Biochemist: The target is a DUF7674 domain-containing protein from the Bacteroidota/Chlorobiota group, possibly just one domain of it: MPNRHPFVLALRDLFPEVKAAVDSYEIAGLLHCEVGEFARLSVEAFNAGDLDRVRRYFEFASGAFEGADAGLRNALHVSYAEAFAWGTPHEQTARALMPERLALAFDGMLAWPHPHPTDGAV

The starting design is an 84-residue minibinder: MDSLAKRLIEIFKRRKKRAKKNGNPFFSEPFKNLKYELIDWYYRKIREISSEGSSEIREFFDEFTEELLEEEQYLKRKRKKKKK

This is the structural model for those sequences.
Amino acid sequence: MPNRHPFVLALRDLFPEVKAAVDSYEIAGLLHCEVGEFARLSVEAFNAGDLDRVRRYFEFASGAFEGADAGLRNALHVSYAEAFAWGTPHEQTARALMPERLALAFDGMLAWPHPHPTDGAV
Amino acid sequence: MDSLAKRLIEIFKRRKKRAKKNGNPFFSEPFKNLKYELIDWYYRKIREISSEGSSEIREFFDEFTEELLEEEQYLKRKRKKKKK
């Protein structure tokens, strides 16, 4: 996903429950806030044990890194992956469900402020 | 206060806690863009003030502003040390 616009369009198209959360005048155009709502719903799905939904969310978030600009990469790190990266036992269970690119972002946020191969977008 | 505002305020609190844990300035990189979006959100929200939601939002924005000032002072000290 190159930037915010195609990312949010795809997010809204694929996940009606996420569309309902991000369709708000208050946050429209605020990528970190929109990604933050997607992260909240992802955490809620995980805590509810809805693993099929979690896998679909994680596949989308991980795939979105492909071709992403600096702004989108930053949001996927600090507003999505970071939501899971607090060093609790449940976080490691969530990490096990993550595709490789998202797991890399999670590891970067968990290790922050240490240098990470994903660059300063973290 | 509405649930979206509460969730955004919780993001702010989480970032503050992580920054303190790591000994880093609250709004240092990589959180700069998140910082600017929370400011933008606050200005949008101030137009739709409800008395109770407004009070809570103002309280967190005041704390947010304090963290911005602390970050600026930290960066100024860093520049002085580097130029010495």

How does it sit?

Structural biologist: All structures and binding effects here are computed, not measured. The binder's first helix forms salt bridges from Arg7 to target Glu37, and from Arg14, Arg15 and Arg18 to target Glu82. Its second helix runs from target Val78 and Trp112, past His32, to the loop around Glu26.

Biochemist: What happens with R18L, L34V and E37D in the binder?

Structural biologist: The calculation disfavors this mutant, and finds no reliable pose. Binder Arg18 pairs with target Glu82, Leu34 touches target His32, and Glu37 hydrogen-bonds to the backbone of target Leu31, His32 and Cys33. Leucine cannot make the salt bridge, and aspartate may be too short to reach that backbone.

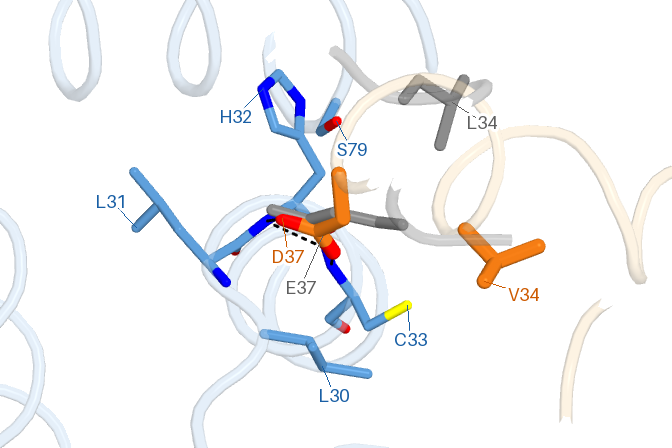
E37D and L34V near target Leu31, His32 and Cys33, with old side chains gray, new ones orange and target residues blue. In every panel, a dashed line is a polar contact in that particular model; only those that persist from model to model count as bonds in the text.

Biochemist: And L4Q with P30I?

Structural biologist: The pair is predicted to weaken binding, with placement uncertain. Binder Leu4 rests against target Glu26 and Glu37, while Pro30 meets target Val78 and Trp112. Glutamine makes the first contact more polar, and isoleucine may reshape the start of the second helix.

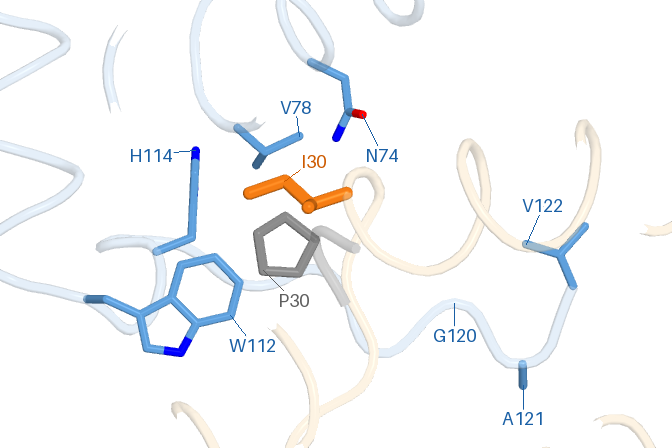
P30I near target Asn74, Val78 and Trp112.

Biochemist: What about P30W and Y42I?

Structural biologist: Predicted binding is essentially unchanged, so the start remains the running best. Binder Trp30 keeps proline's backbone hydrogen bond to target Asn74 and its contact with Val78, trading Trp112 and Val122 for His77 and Met109. Proline is apparently not essential. Neither residue at binder position 42 holds a target contact.

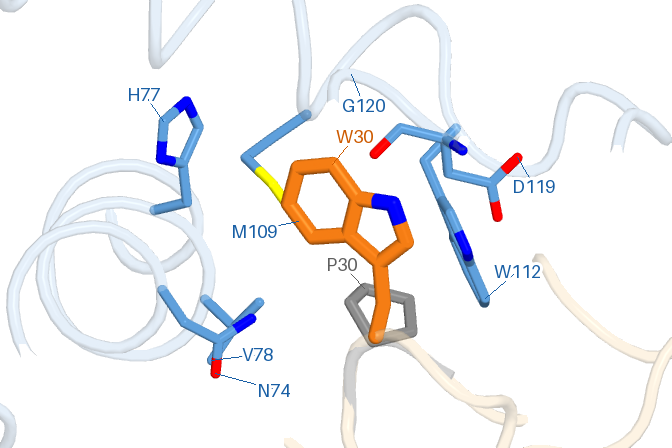
P30W near target Asn74, His77, Val78 and Met109.

Biochemist: How do E29Q, F31Q and E48R fare?

Structural biologist: By the model, this mutant is less likely to bind, and its position is unresolved. Binder Glu29 only grazes the target, and Glu48 sits near the like charge of target Glu26. Phe31, however, covers target Val78, Met109 and Trp112, a hydrophobic patch that glutamine probably suits poorly.

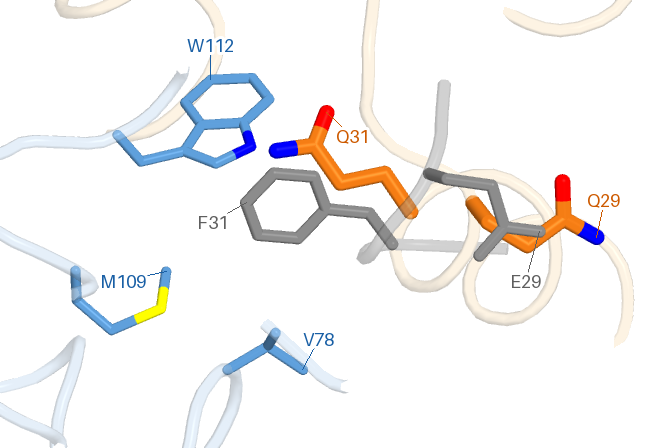
F31Q and E29Q overlaid on the earlier pose, near target Val78, Met109 and Trp112.

Biochemist: Suppose we take R14V, N33R and K45R.

Structural biologist: The calculation is about neutral. Binder Val14 gives up arginine's contacts with target Glu82 and Trp86, Arg45 loses lysine's salt bridge to target Glu26, and Arg33 still touches target His32. Those salt bridges seem dispensable in this design.

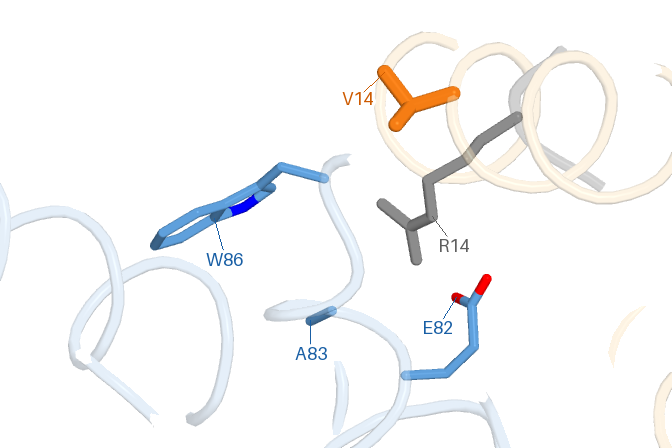
R14V near target Glu82 and Trp86.

Biochemist: R7K and W41N?

Structural biologist: Weaker binding is predicted, without a dependable pose. Binder Arg7 pairs with target Glu37 but also lies against the positive Arg40, and Trp41 leans on target Glu26. Lysine keeps the charge, while asparagine removes a broad ring that may help seat the helix.

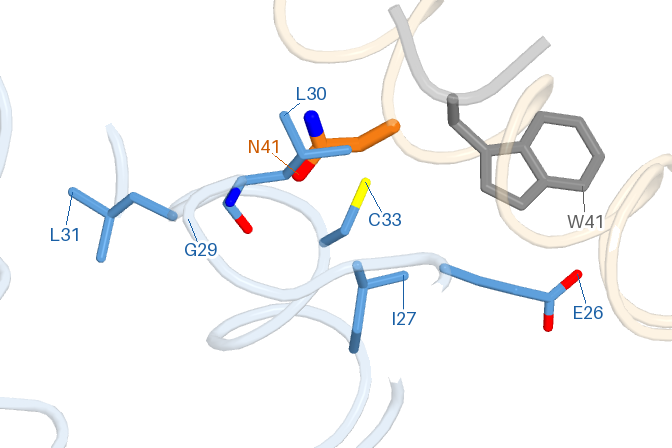
W41N overlaid on the earlier pose, near target Glu26, Ile27 and Leu30.

Biochemist: What comes of D2L, E37Y and R47Y?

Structural biologist: They are strongly disfavored by the calculation, which cannot settle on a pose. Binder Asp2 is near the like charge of target Glu26, and Arg47 has no lasting contact. Tyrosine at 37 is the likelier trouble, putting a bulky ring where glutamate hydrogen-bonds to the target backbone.

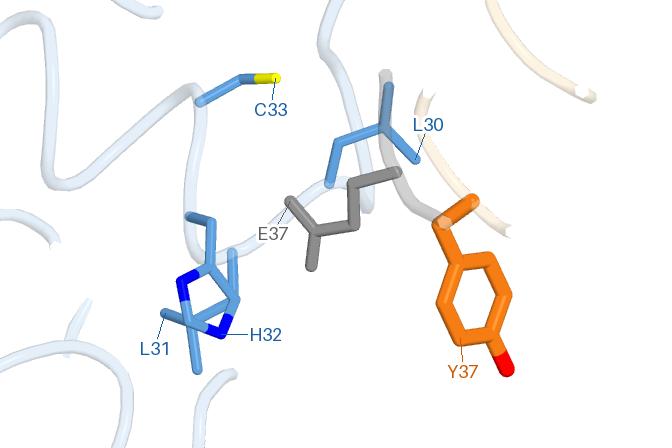
E37Y overlaid on the earlier pose, near target Leu31, His32 and Cys33.

Biochemist: And E37Y with R14Q and E48M?

Structural biologist: That mutant is far less likely to bind, by the model, and has no clear placement. Binder positions 14 and 48 lose their charges, near target Glu82 and Glu26 respectively. Since losing Arg14 is tolerated in another mutant, suspicion returns to Tyr37.

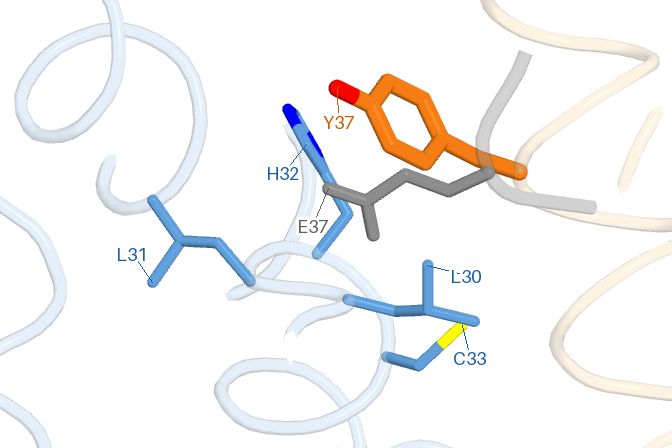
E37Y overlaid on the earlier pose, beside target Leu30 through Cys33.

Biochemist: What do D2A, L4N and P30L do?

Structural biologist: They are predicted to weaken binding, leaving the pose in doubt. Alanine removes a charge near target Glu26, and leucine replaces the proline facing target Val78. As binder position 30 accepts tryptophan, a polar residue replacing Leu4 is again a plausible cause.

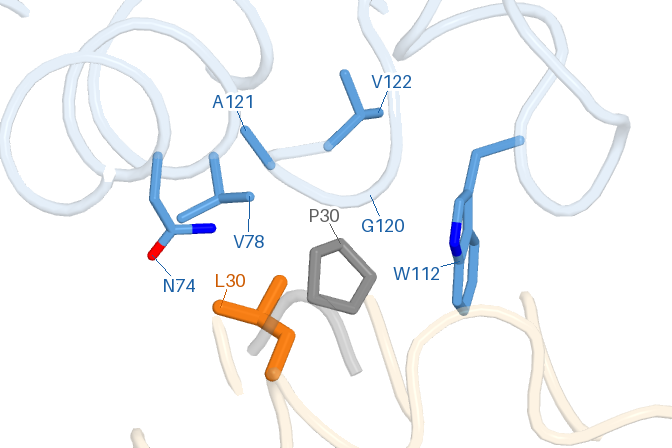
P30L overlaid on the earlier pose, near target Asn74, Val78 and Trp112.

Biochemist: How about R7F and S28F?

Structural biologist: The calculation favors this pair, which becomes the running best. Binder Phe7 gives up the salt bridge to target Glu37 and nestles against Ala39, Arg40, Val43 and Ala83. A neutral ring plausibly suits this largely nonpolar patch and avoids repelling Arg40. Binder Phe28 makes no lasting contact, though its effect is not isolated. The pose also shifts, bringing binder Ile11 onto target Glu82 and breaking Arg14's salt bridge.

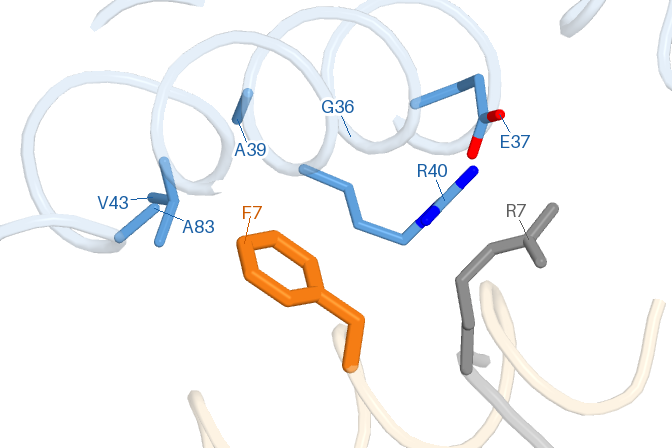
R7F near target Ala39, Arg40, Val43 and Ala83.

Biochemist: From there, R18F, N24Y and L34A?

Structural biologist: Much weaker binding is predicted, with no trustworthy pose. Binder Arg18 hydrogen-bonds to the backbone of target Ala85, which a phenylalanine side chain cannot do. Asn24, against target Pro113, gains bulk, while Leu34, against target His32, shrinks. Their effects cannot be separated.

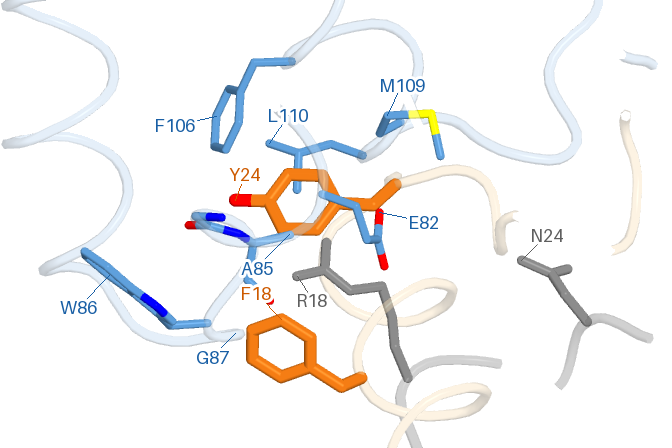
R18F and N24Y overlaid on the earlier pose, near target Ala85, Trp86 and Met109.

Biochemist: What about S3P, E37Q and W41F?

Structural biologist: This mutant is more likely to bind, by the model, and is carried forward. Binder Pro3 touches target Arg40, as serine does. Gln37 retains hydrogen bonds to the backbone of target Leu31 and His32, though not Cys33, so glutamate's reach may matter more than its charge. Phe41 keeps tryptophan's contact with target Ile27, exchanging Tyr25 and Leu30 for Glu26 and Cys33. No single mutation can take the credit.

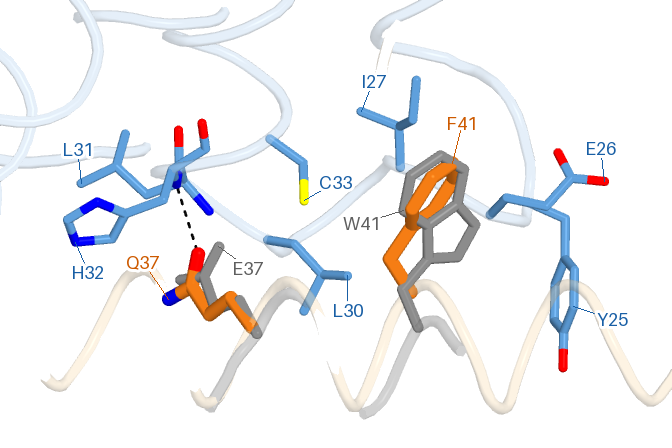
E37Q and W41F near target Ile27, Leu31, His32 and Cys33.

Biochemist: And F7L, L8F and E48I?

Structural biologist: The calculation heavily disfavors them and cannot place the binder reliably. Leucine may underfill Phe7's site by target Val43 and Ala83, while enlarging binder Leu8 could crowd target Cys33. Removing Glu48's charge near target Glu26 brings no rescue.

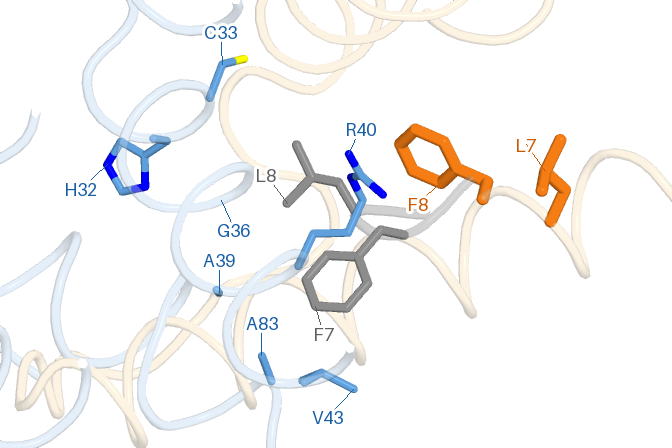
F7L and L8F overlaid on the earlier pose, near target Cys33, Val43 and Ala83.

Biochemist: What follows from L4F, L34F and Q37E?

Structural biologist: Binding is predicted to weaken. Binder Phe4 touches the same target residues as leucine: Ile27, Cys33, Gly36 and Glu37. Phe34 keeps target His32 but loses Val78, and binder Glu37 regains the hydrogen bond to target Cys33. The rings may fit less comfortably, but the contacts offer no clear explanation.

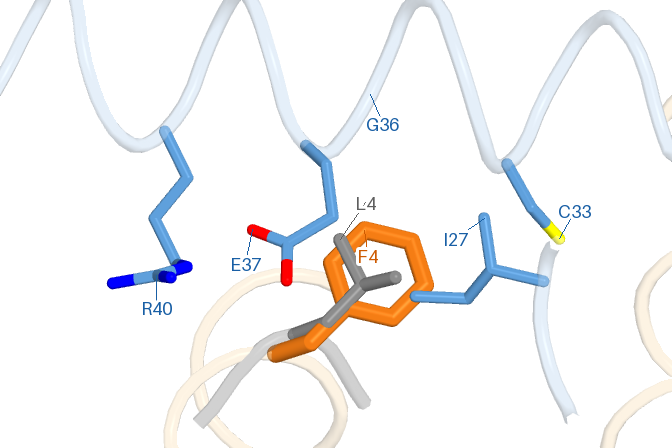
L4F near target Ile27, Cys33, Gly36 and Glu37.

Biochemist: L8M, R18K and Q37Y?

Structural biologist: By the model, binding is far less likely, and the pose is uncertain. The changes to binder Leu8, beside target Cys33, and Arg18, now only skimming the target, are conservative. Tyrosine again replaces a side chain bonded to the backbone of target Leu31 and His32, and probably fits badly.

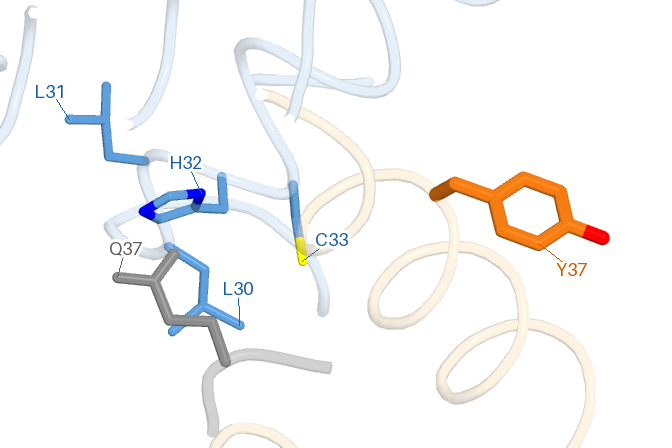
Q37Y overlaid on the earlier pose, near target Leu31 and His32.

Biochemist: How do N33D, L34A and I49H do?

Structural biologist: They are predicted to strengthen binding, giving a new running best. Binder Asp33 only brushes target His32, which asparagine contacts more fully. Ala34 keeps His32 but loses Val78, and position 49 stays out of steady contact. Binder Ile11 also regains a contact with target Glu82. These changes hardly explain the gain, but they suggest L34A is not inherently harmful.

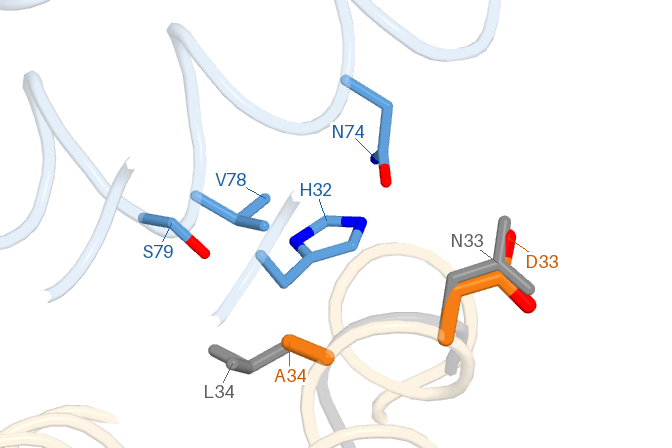
L34A and N33D near target His32, Asn74 and Val78.

Biochemist: What about F7M, R14L and R15K?

Structural biologist: This combination is strongly disfavored by the calculation, with no convincing pose. Methionine lacks Phe7's flat ring. Binder Arg14 now hydrogen-bonds to the backbone of target Ala83 and Ala85, which leucine's side chain cannot do. Lysine may not reproduce Arg15's links to both target Glu82 and the Met109 backbone.

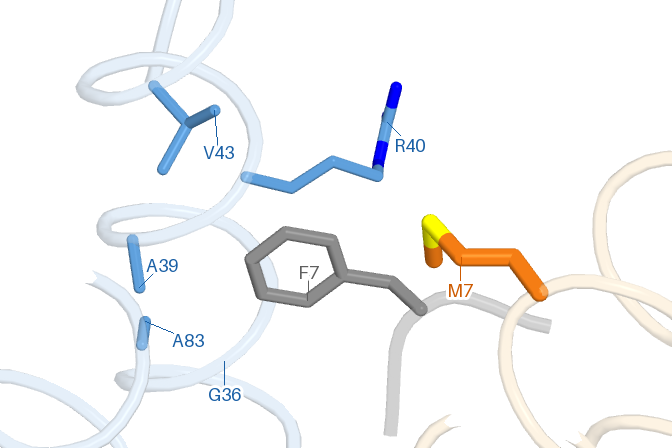
F7M overlaid on the earlier pose, near target Ala39, Arg40, Val43 and Ala83.

Biochemist: And L8V, R14H and D33E?

Structural biologist: The model makes this mutant less likely to bind. Binder Val8 loses leucine's faint contact with target Gly36, while Glu33 gains contact with target His32. His14 stays against target Trp86 and bonds to its backbone instead of those of Ala83 and Ala85. Arginine's reach may matter more in this pose than at the start.

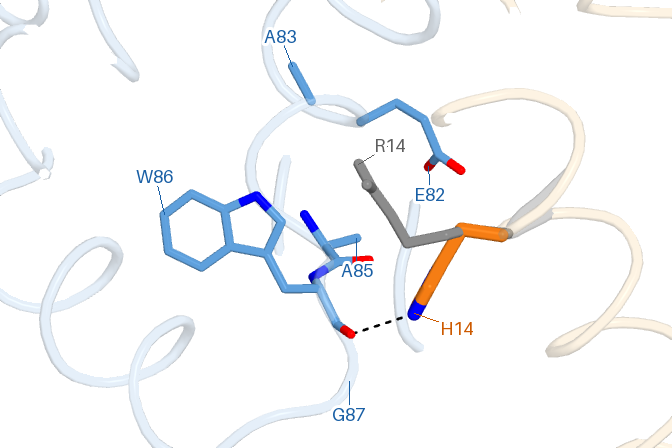
R14H near target Ala83, Ala85 and Trp86.

Biochemist: What do F7G and F41V give?

Structural biologist: They are predicted to weaken binding greatly, leaving no credible pose. Glycine strips the binder's ring from target Val43 and Ala83, and valine probably cannot span target Glu26, Ile27 and Cys33. Both are also poor helix formers.

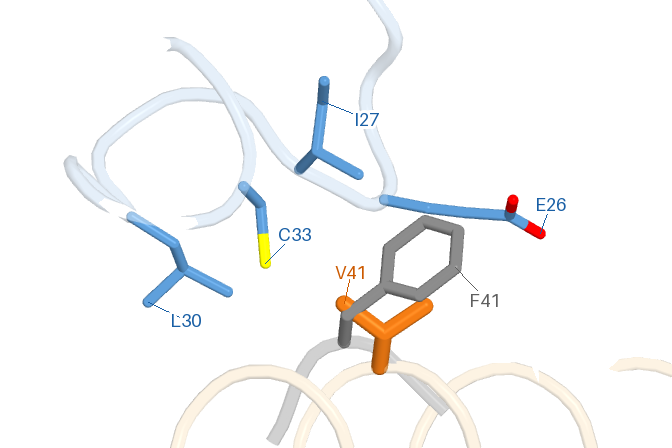
F41V near target Glu26, Ile27 and Cys33.

Biochemist: Which design comes out best overall?

Structural biologist: The one carrying S3P, R7F, S28F, N33D, L34A, E37Q, W41F and I49H. It is far more likely to bind than the start, by the model, and its predicted interface is confident.

Its sequence is: MDPLAKFLIEIFKRRKKRAKKNGNPFFFEPFKDAKYQLIDFYYRKIREHSSEGSSEIREFFDEFTEELLEEEQYLKRKRKKKKK

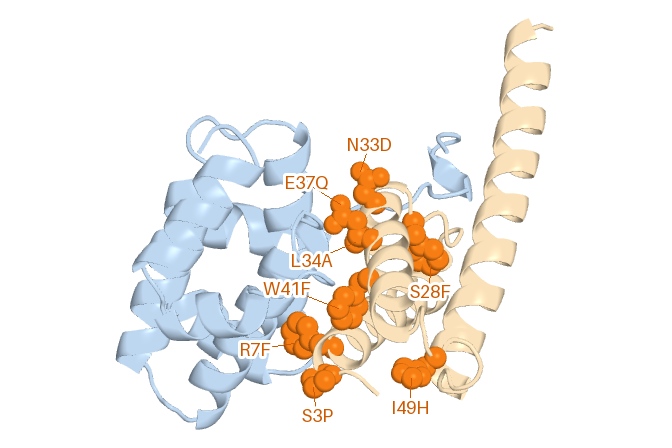
The final complex, with the target pale blue, the binder pale orange and side chains differing from the start as orange spheres.

Biochemist: So what does this target want from a binder?

Structural biologist: The predictions favor phenylalanine at binder position 7, against target Ala39, Arg40, Val43 and Ala83, and aromatics at 31 and 41, by target Val78 and Ile27 respectively. They favor glutamine or glutamate at 37, reaching the backbone of target Leu31 and His32. The best design also has leucine at 4, beside target Cys33, and arginines at 14 and 15, bonding around target Glu82 and Ala85, while alanine suffices at 34.

Avoid tyrosine at 37, polar residues at 4 and 31, and nonaromatic replacements at 7 and 41. Because the mutations all come in groups, each preference remains an inference.